The target was the AcrEF/envCD operon repressor from Actinomycetes.

Target sequence: MRSTAPQDAGEPQDRRERRRNATRERLLAAALELFAAHGYAATTYEHIAERADVGRQTAFNHFRRKEDFVTAWVQQRHERLDQHEAADALGAERPAVESLADELRALAELNEQDYALARELHDGGVLHTAFSLGAATPRAILAAVTRGQRRGEIRRDLDPGTLADMIFDGYVTALSRWLRGEGAFSLTEALLTRLAVLADGFTVDSRGSSPS

Starting minibinder sequence: MPLSEEIQEALRELFKKAGYTPEEAERFIDKYRDNANAVVDALWEFREEEGEDDGAEFIRWLMAQ

The two are predicted to dock like this:
Amino acid sequence: MRSTAPQDAGEPQDRRERRRNATRERLLAAALELFAAHGYAATTYEHIAERADVGRQTAFNHFRRKEDFVTAWVQQRHERLDQHEAADALGAERPAVESLADELRALAELNEQDYALARELHDGGVLHTAFSLGAATPRAILAAVTRGQRRGEIRRDLDPGTLADMIFDGYVTALSRWLRGEGAFSLTEALLTRLAVLADGFTVDSRGSSPS
Amino acid sequence: MPLSEEIQEALRELFKKAGYTPEEAERFIDKYRDNANAVVDALWEFREEEGEDDGAEFIRWLMAQ
């Protein structure tokens, strides 16, 4: 319920921050709609700024390059994983590998839902660039690995960041193959197969003597 | 975005572990029932600021805000 936010000439700092965030969200939404409707290459800053009802300089202050919209879209999707990790962190006593599987399944579902846009961005090469230059391994993946190490489920002699990066790299590669193949196979099954193979190498078995 | 049933059950257990009553847990859940993102964002803030990820400590930190 929102009833106490009158506007004054000396607008509070948090109100200014909310307007900046709203402007950024309008710009991103406009860019993604235009990319999906007209293609990445055909869309310009002018198109995006006009669609978002934002001045060109304001658009530049939020996104310096057209590729940065794609990086932001990838990051936004990775942030959706935070809810899956929150459920496990808050009390589900599931094995960390199951948490990782759920995160990969969520990513597969997002790409299936947004197939046309993902395909357009992949065919133009900009999705690859976004993964290479801008998108970090999702913090939810790192958190699940770290929790698995703390619980003794995942080997502790490996850097958790390195392990999370290996899992994420498998996702990026599988996604690229899936988009190049026009979605001809189950992305979910491909991701879970890759995770299962990696998990043979990082989970602690009942004998605790060697990864498999 | 609503709190999932899984998150709601986890919150009930964590409030208990943190020393709060079931009534306090239900009031929190009711307040955030349609705003799961606020709870998620708070958890990540806690992890970043406190260098900690224990759920009961998260609840104590959150309720002290």

All structures and effects on binding described here were predicted by computation, not measured.

## Design 1: Met1Ser

With Met1Ser, binding would probably be about the same. This terminal binder residue only grazed target Gln83 as either methionine or serine, and the starting design remained the template for further substitutions.

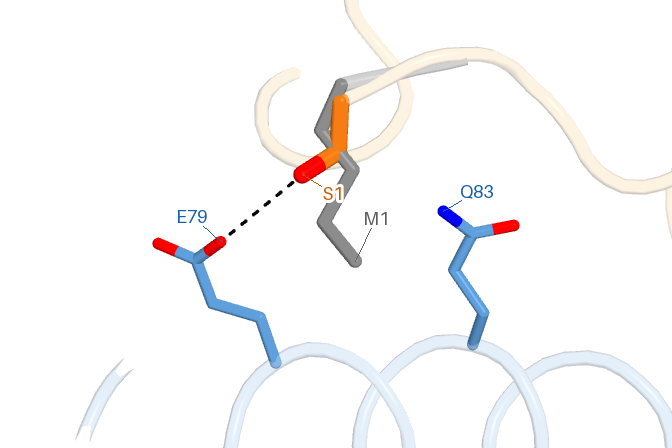
Met1Ser near target Glu79 and Gln83, with the old binder laid onto the new pose, the old side chain gray, the new one orange and target residues blue. Each close-up shows one of several predicted models, with close polar atoms joined by dashes; the text goes by what most predictions agree on, which may be fewer bonds.

## Design 2: Asp54Pro

The prediction for Asp54Pro was a large gain in binding. The aspartate, in a binder loop, had made no lasting target contact, whereas proline rested against target Ala89 and Leu90. Neighboring binder Asp53 gained a salt bridge to target Arg151, although binder Trp44 lost contact with target Ala140. Proline's nonpolar ring plausibly suited this patch while stiffening the loop. This design became the template.

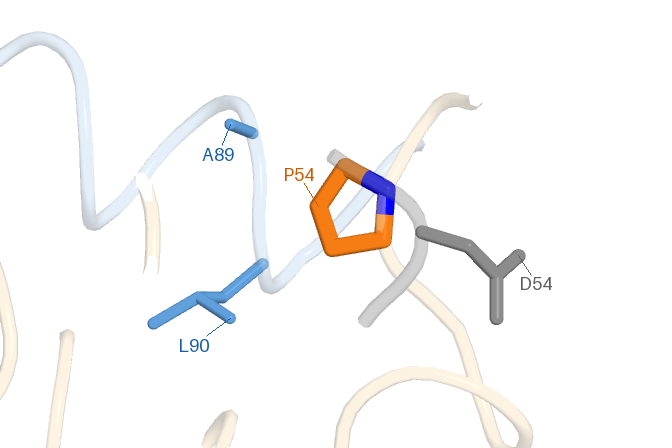
Asp54Pro beside target Ala89 and Leu90.

## Design 3: Arg47Phe

In silico, the affinity of the Arg47Phe variant fell far below the template's. In binder helix 3, Arg47 had formed a salt bridge with target Glu85, while lying near the like charges of target Arg147 and Arg150. Phenylalanine could not keep that bridge, but the variant could not be placed reliably, so the cause remained uncertain. The template was kept.

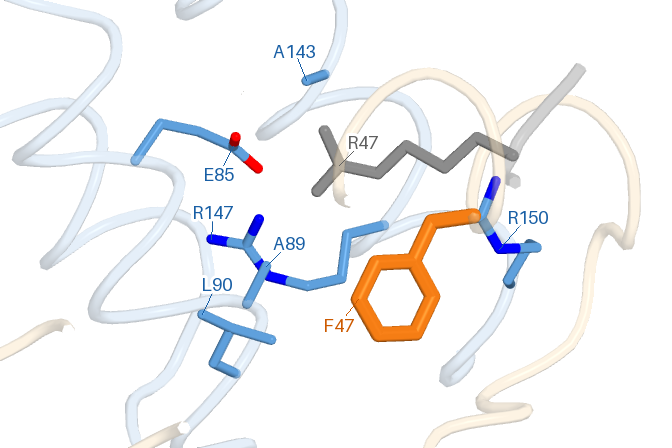
Arg47Phe laid onto the earlier pose, near target Glu85, Arg147 and Arg150.

## Design 4: Arg47Glu and Glu52Arg

The variant combining Arg47Glu and Glu52Arg was predicted to bind more strongly than the template. Binder position 47 exchanged its bridge to target Glu85 for bridges to target Arg147 and Arg150, while loop position 52 only brushed Arg150 before and after. Binder Ser4 and Glu6 also gained hydrogen bonds to target Gln83 and His84, respectively. Turning repulsion into attraction offered a likely explanation, but neither substitution was tested alone. Both entered the template.

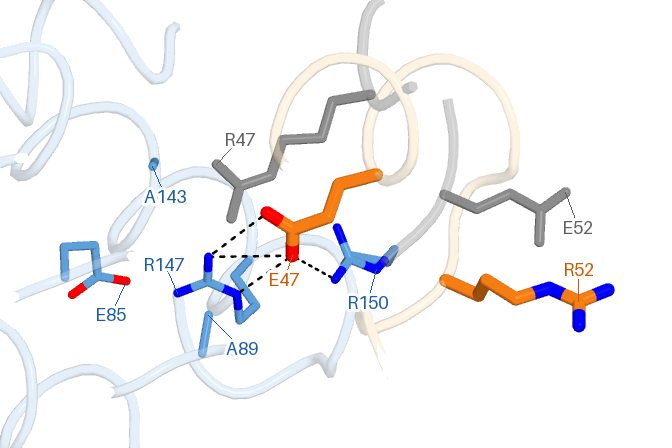
Arg47Glu and Glu52Arg with target Glu85, Arg147 and Arg150.

## Design 5: Gly51Trp

When Gly51Trp was applied, binding was expected to weaken sharply. The binder's loop glycine had scarcely reached target Arg150, and the variant gave no dependable structure of the complex. The loop may have needed glycine's small size or backbone freedom. The template was unchanged.

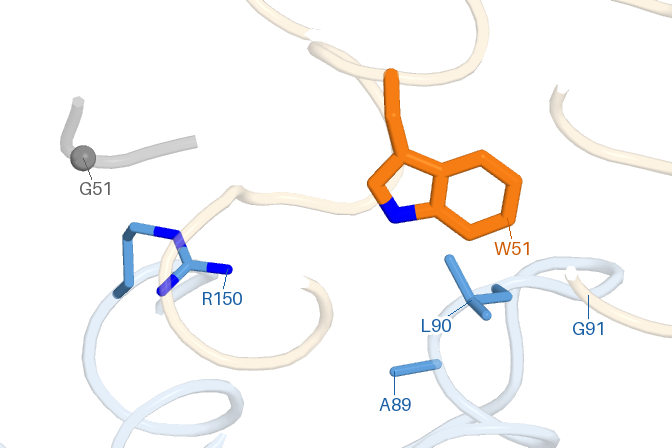
Gly51Trp laid onto the earlier pose, near target Leu90 and Arg150.

## Design 6: Ala36Val and Asp41Gly

Carrying Ala36Val and Asp41Gly, both in helix 3, the binder was predicted to be weaker than the template. Valine touched target Gln83 as alanine had, but glycine gave up the aspartate's salt bridge to target Arg139. The hydrogen bonds gained in design 4 also disappeared. Both new residues favor helices less than those they replaced, so either could have contributed. Neither was kept.

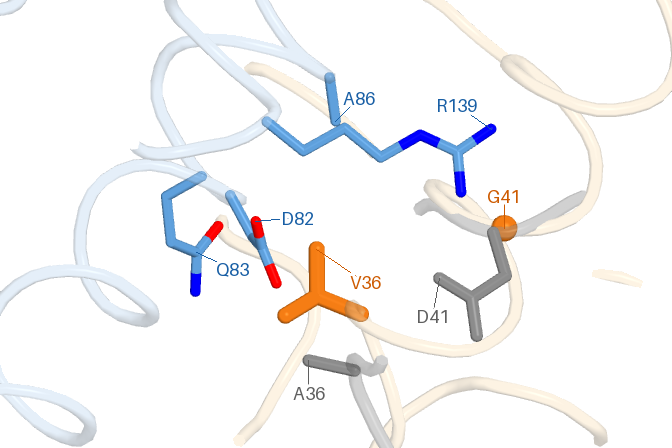
Ala36Val and Asp41Gly with target Gln83 and Arg139.

## Design 7: Ile7Leu

Ile7Leu would be expected to improve binding. In binder helix 1, isoleucine had contacted target Ala87, whereas leucine also reached Gln83 and Ala86. Binder Glu6, Ala10 and Pro54 gained packing contacts as well. Leucine branches farther from the backbone, which probably suited both its own helix and the surface formed by the target's small alanines. This design became the template.

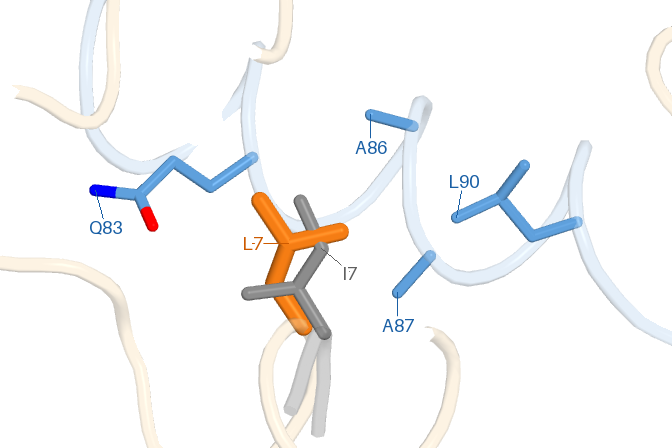
Ile7Leu with target Gln83, Ala86 and Ala87.

## Design 8: Leu7Thr and Glu47Arg

The computed result for Leu7Thr with Glu47Arg was a large loss of binding. The smaller, polar threonine only skimmed the surface that leucine had covered. Arginine regained the bridge to target Glu85, but forfeited those to Arg147 and Arg150 and brought a like charge near Arg147. Both changes looked unfavorable, though their shares could not be separated, and the template was kept.

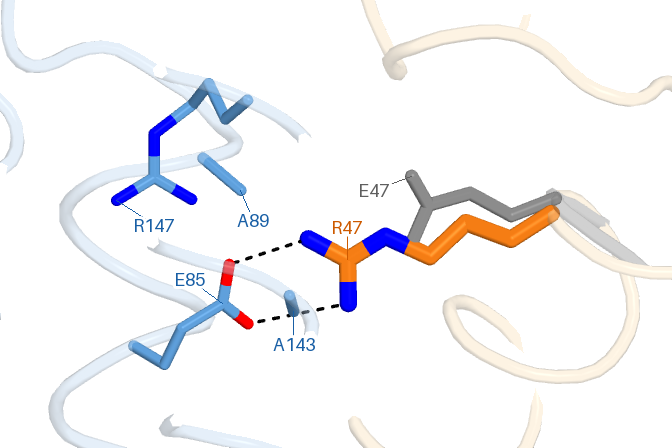
Glu47Arg near target Glu85 and Arg147, with the old binder laid onto the new pose.

## Design 9: Leu43Phe

With Leu43Phe, modelled affinity declined steeply. This helix 3 position kept its contacts with target Ala86 and Leu90 and added Ala89. However, binder Leu11, Val40 and Pro54 lost contact with target Leu90, Asp82 and Ala89, respectively. The larger ring apparently made room for itself at the expense of the surrounding packing, and leucine was retained.

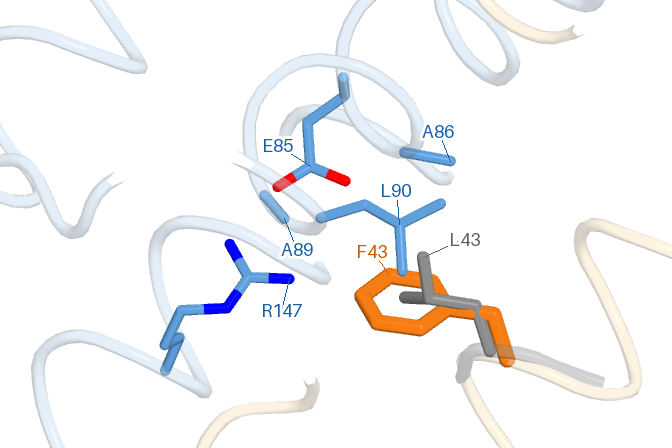
Leu43Phe with target Ala86, Ala89 and Leu90.

## Design 10: Pro2Tyr

The Pro2Tyr variant was predicted to bind about as strongly as the template. Either residue in this binder loop formed a hydrogen bond to target Gln83 through the backbone, which may explain why the side chain mattered little. Proline stayed.

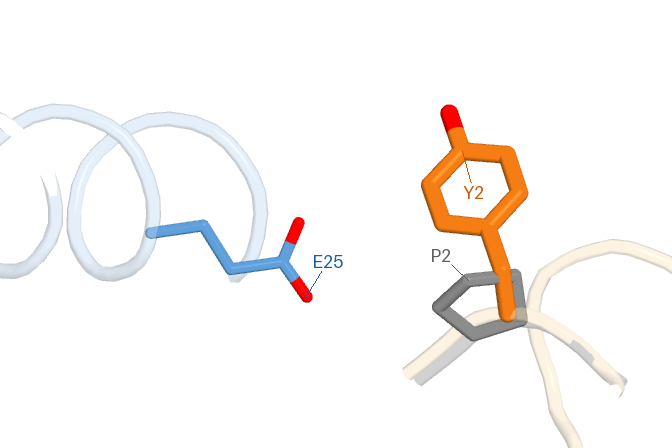
Pro2Tyr with target Glu25.

## Design 11: Leu7Met and Ala10Trp

When Leu7Met and Ala10Trp were applied to helix 1, predicted binding weakened greatly. Methionine held target Ala86 and Ala87 but lost Gln83, while tryptophan met target Leu90 and Gly91 instead of Ala87 and Leu90. Binder Glu6 also lost its hold on target His84. The bulky indole may have shifted the helix, although a cost from methionine could not be excluded. Neither was carried forward.

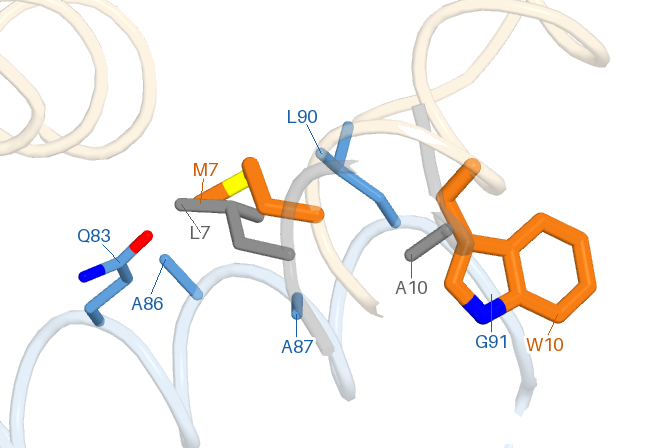
Leu7Met and Ala10Trp with target Gln83, Ala87, Leu90 and Gly91.

## Design 12: Leu7Phe

Carrying Leu7Phe, the binder was about equal to the template in predicted affinity. Phenylalanine preserved the contacts with target Gln83, Ala86 and Ala87 and added Leu90. Unlike position 43, this site seemed to have room for a ring, though the added contact brought no evident benefit. Leucine remained.

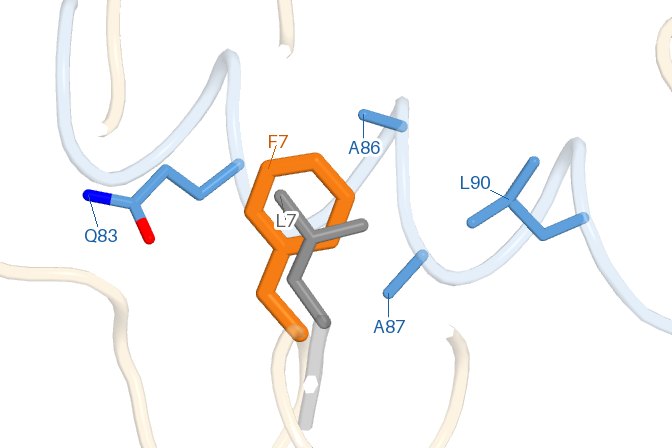
Leu7Phe with target Gln83, Ala86, Ala87 and Leu90.

## Design 13: Leu14Ser and Glu47Phe

Together, Leu14Ser and Glu47Phe would be expected to compromise binding severely. Serine in helix 1 hardly reached target Leu90, against which leucine had packed. Phenylalanine lay against target Arg147 and made a backbone hydrogen bond to Arg150, but could not supply glutamate's salt bridges. Binder Asp53 also lost its bridge to Arg150. Lost hydrophobic contact, lost charge pairing or both could have been responsible, and the template stood.

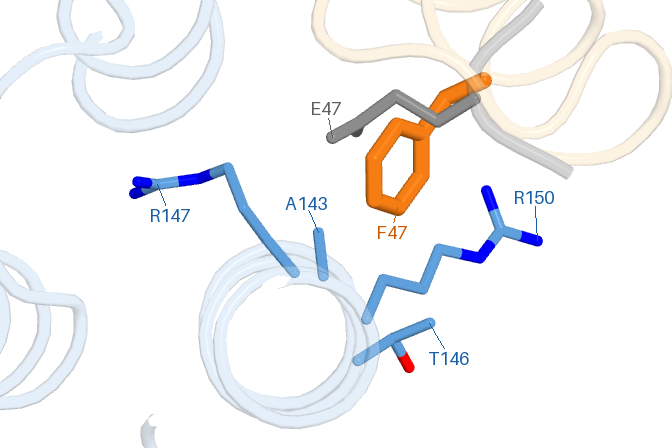
Glu47Phe with target Arg147 and Arg150.

## Design 14: Ser4Gln and Pro54Tyr

The prediction for the loop substitutions Ser4Gln and Pro54Tyr was a large loss of binding. Glutamine added contact with target Arg80 and kept the backbone hydrogen bond to Gln83, but lacked serine's side-chain bond to that residue. Tyrosine touched target Ala89 and Leu90 as proline had, yet may have left the loop less constrained. Neither effect was isolated, and both substitutions were set aside.

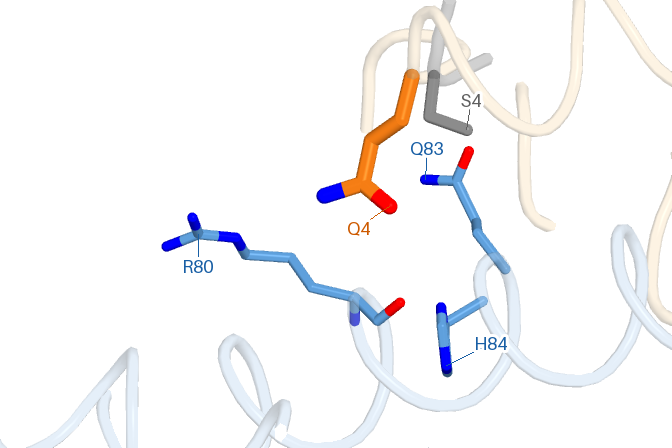
Ser4Gln with target Arg80, Gln83 and His84.

## Design 15: Leu3Gly

In silico, Leu3Gly lowered affinity relative to the template. Neither residue made more than glancing target contact, so the effect seemed indirect. Binder Met1 moved from target Gln76 and Glu79 to Leu81 and Ala106, and binder Pro2 lost its backbone hydrogen bond to target Gln83. Glycine may have loosened the amino-terminal loop. The template was kept.

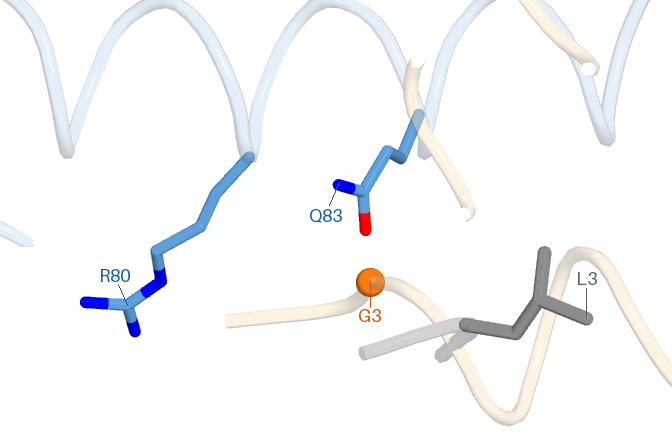
Leu3Gly near target Arg80 and Gln83, with the old binder laid onto the new pose.

## Design 16: Pro54Leu

The Pro54Leu variant was predicted to bind far less strongly than the template. Leucine still met target Ala89 and Leu90, so the contacts did not explain the loss. Considered alongside aspartate and tyrosine at this position, it suggested that proline's compact shape or backbone restraint mattered beyond nonpolar contact alone. Proline was retained.

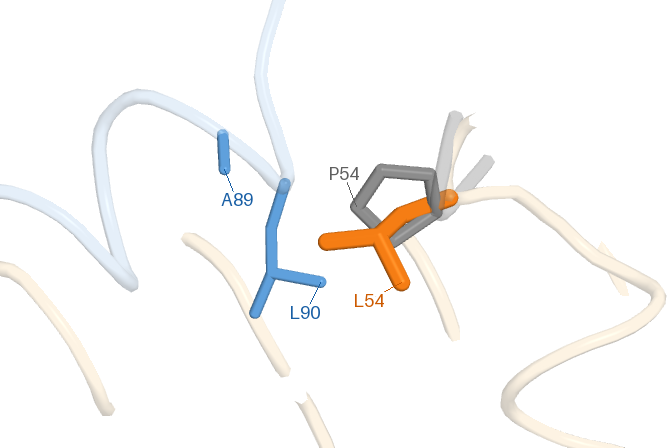
Pro54Leu beside target Ala89 and Leu90.

## The final design

Design 7 ranked best overall, with predicted binding far better than that of the starting design. It carried Ile7Leu, Arg47Glu, Glu52Arg and Asp54Pro.

Final sequence: MPLSEELQEALRELFKKAGYTPEEAERFIDKYRDNANAVVDALWEFEEEEGRDPGAEFIRWLMAQ

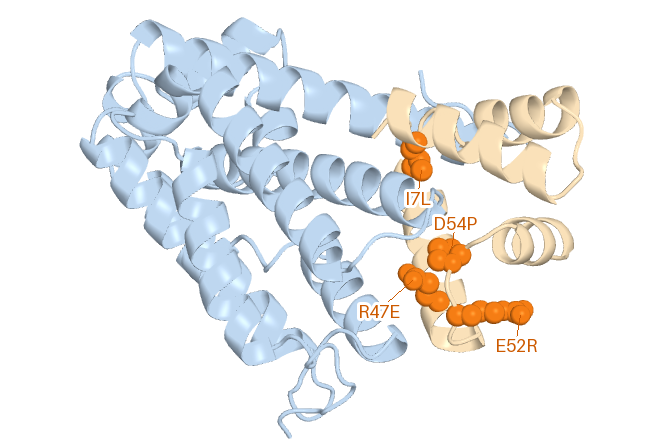
The final complex, with the target pale blue, the binder pale orange and side chains that differ from the start shown as orange spheres.

The predictions favored a closely fitted nonpolar surface over target Ala86, Ala87, Ala89 and Leu90. On the binder, this meant leucine or phenylalanine at position 7, leucine at 43 and proline at 54, supported by Ala10, Leu11, Leu14 and Phe58, with Val40 and Trp44 packed alongside. Around this patch, they favored acidic binder residues facing target arginines: Asp41 opposite Arg139, Glu47 opposite Arg147 and Arg150, and Asp53 opposite Arg150 and Arg151. Binder Ser4 and Glu6 supplied hydrogen bonds to target Gln83 and His84.

Single substitutions argued against aromatic bulk at binder positions 43, 47 and 51, glycine at 3 and replacement of Pro54. Paired substitutions argued, less conclusively, against small polar residues at 7 and 14, a large residue at 10, glycine at 41 and positive charge at 47.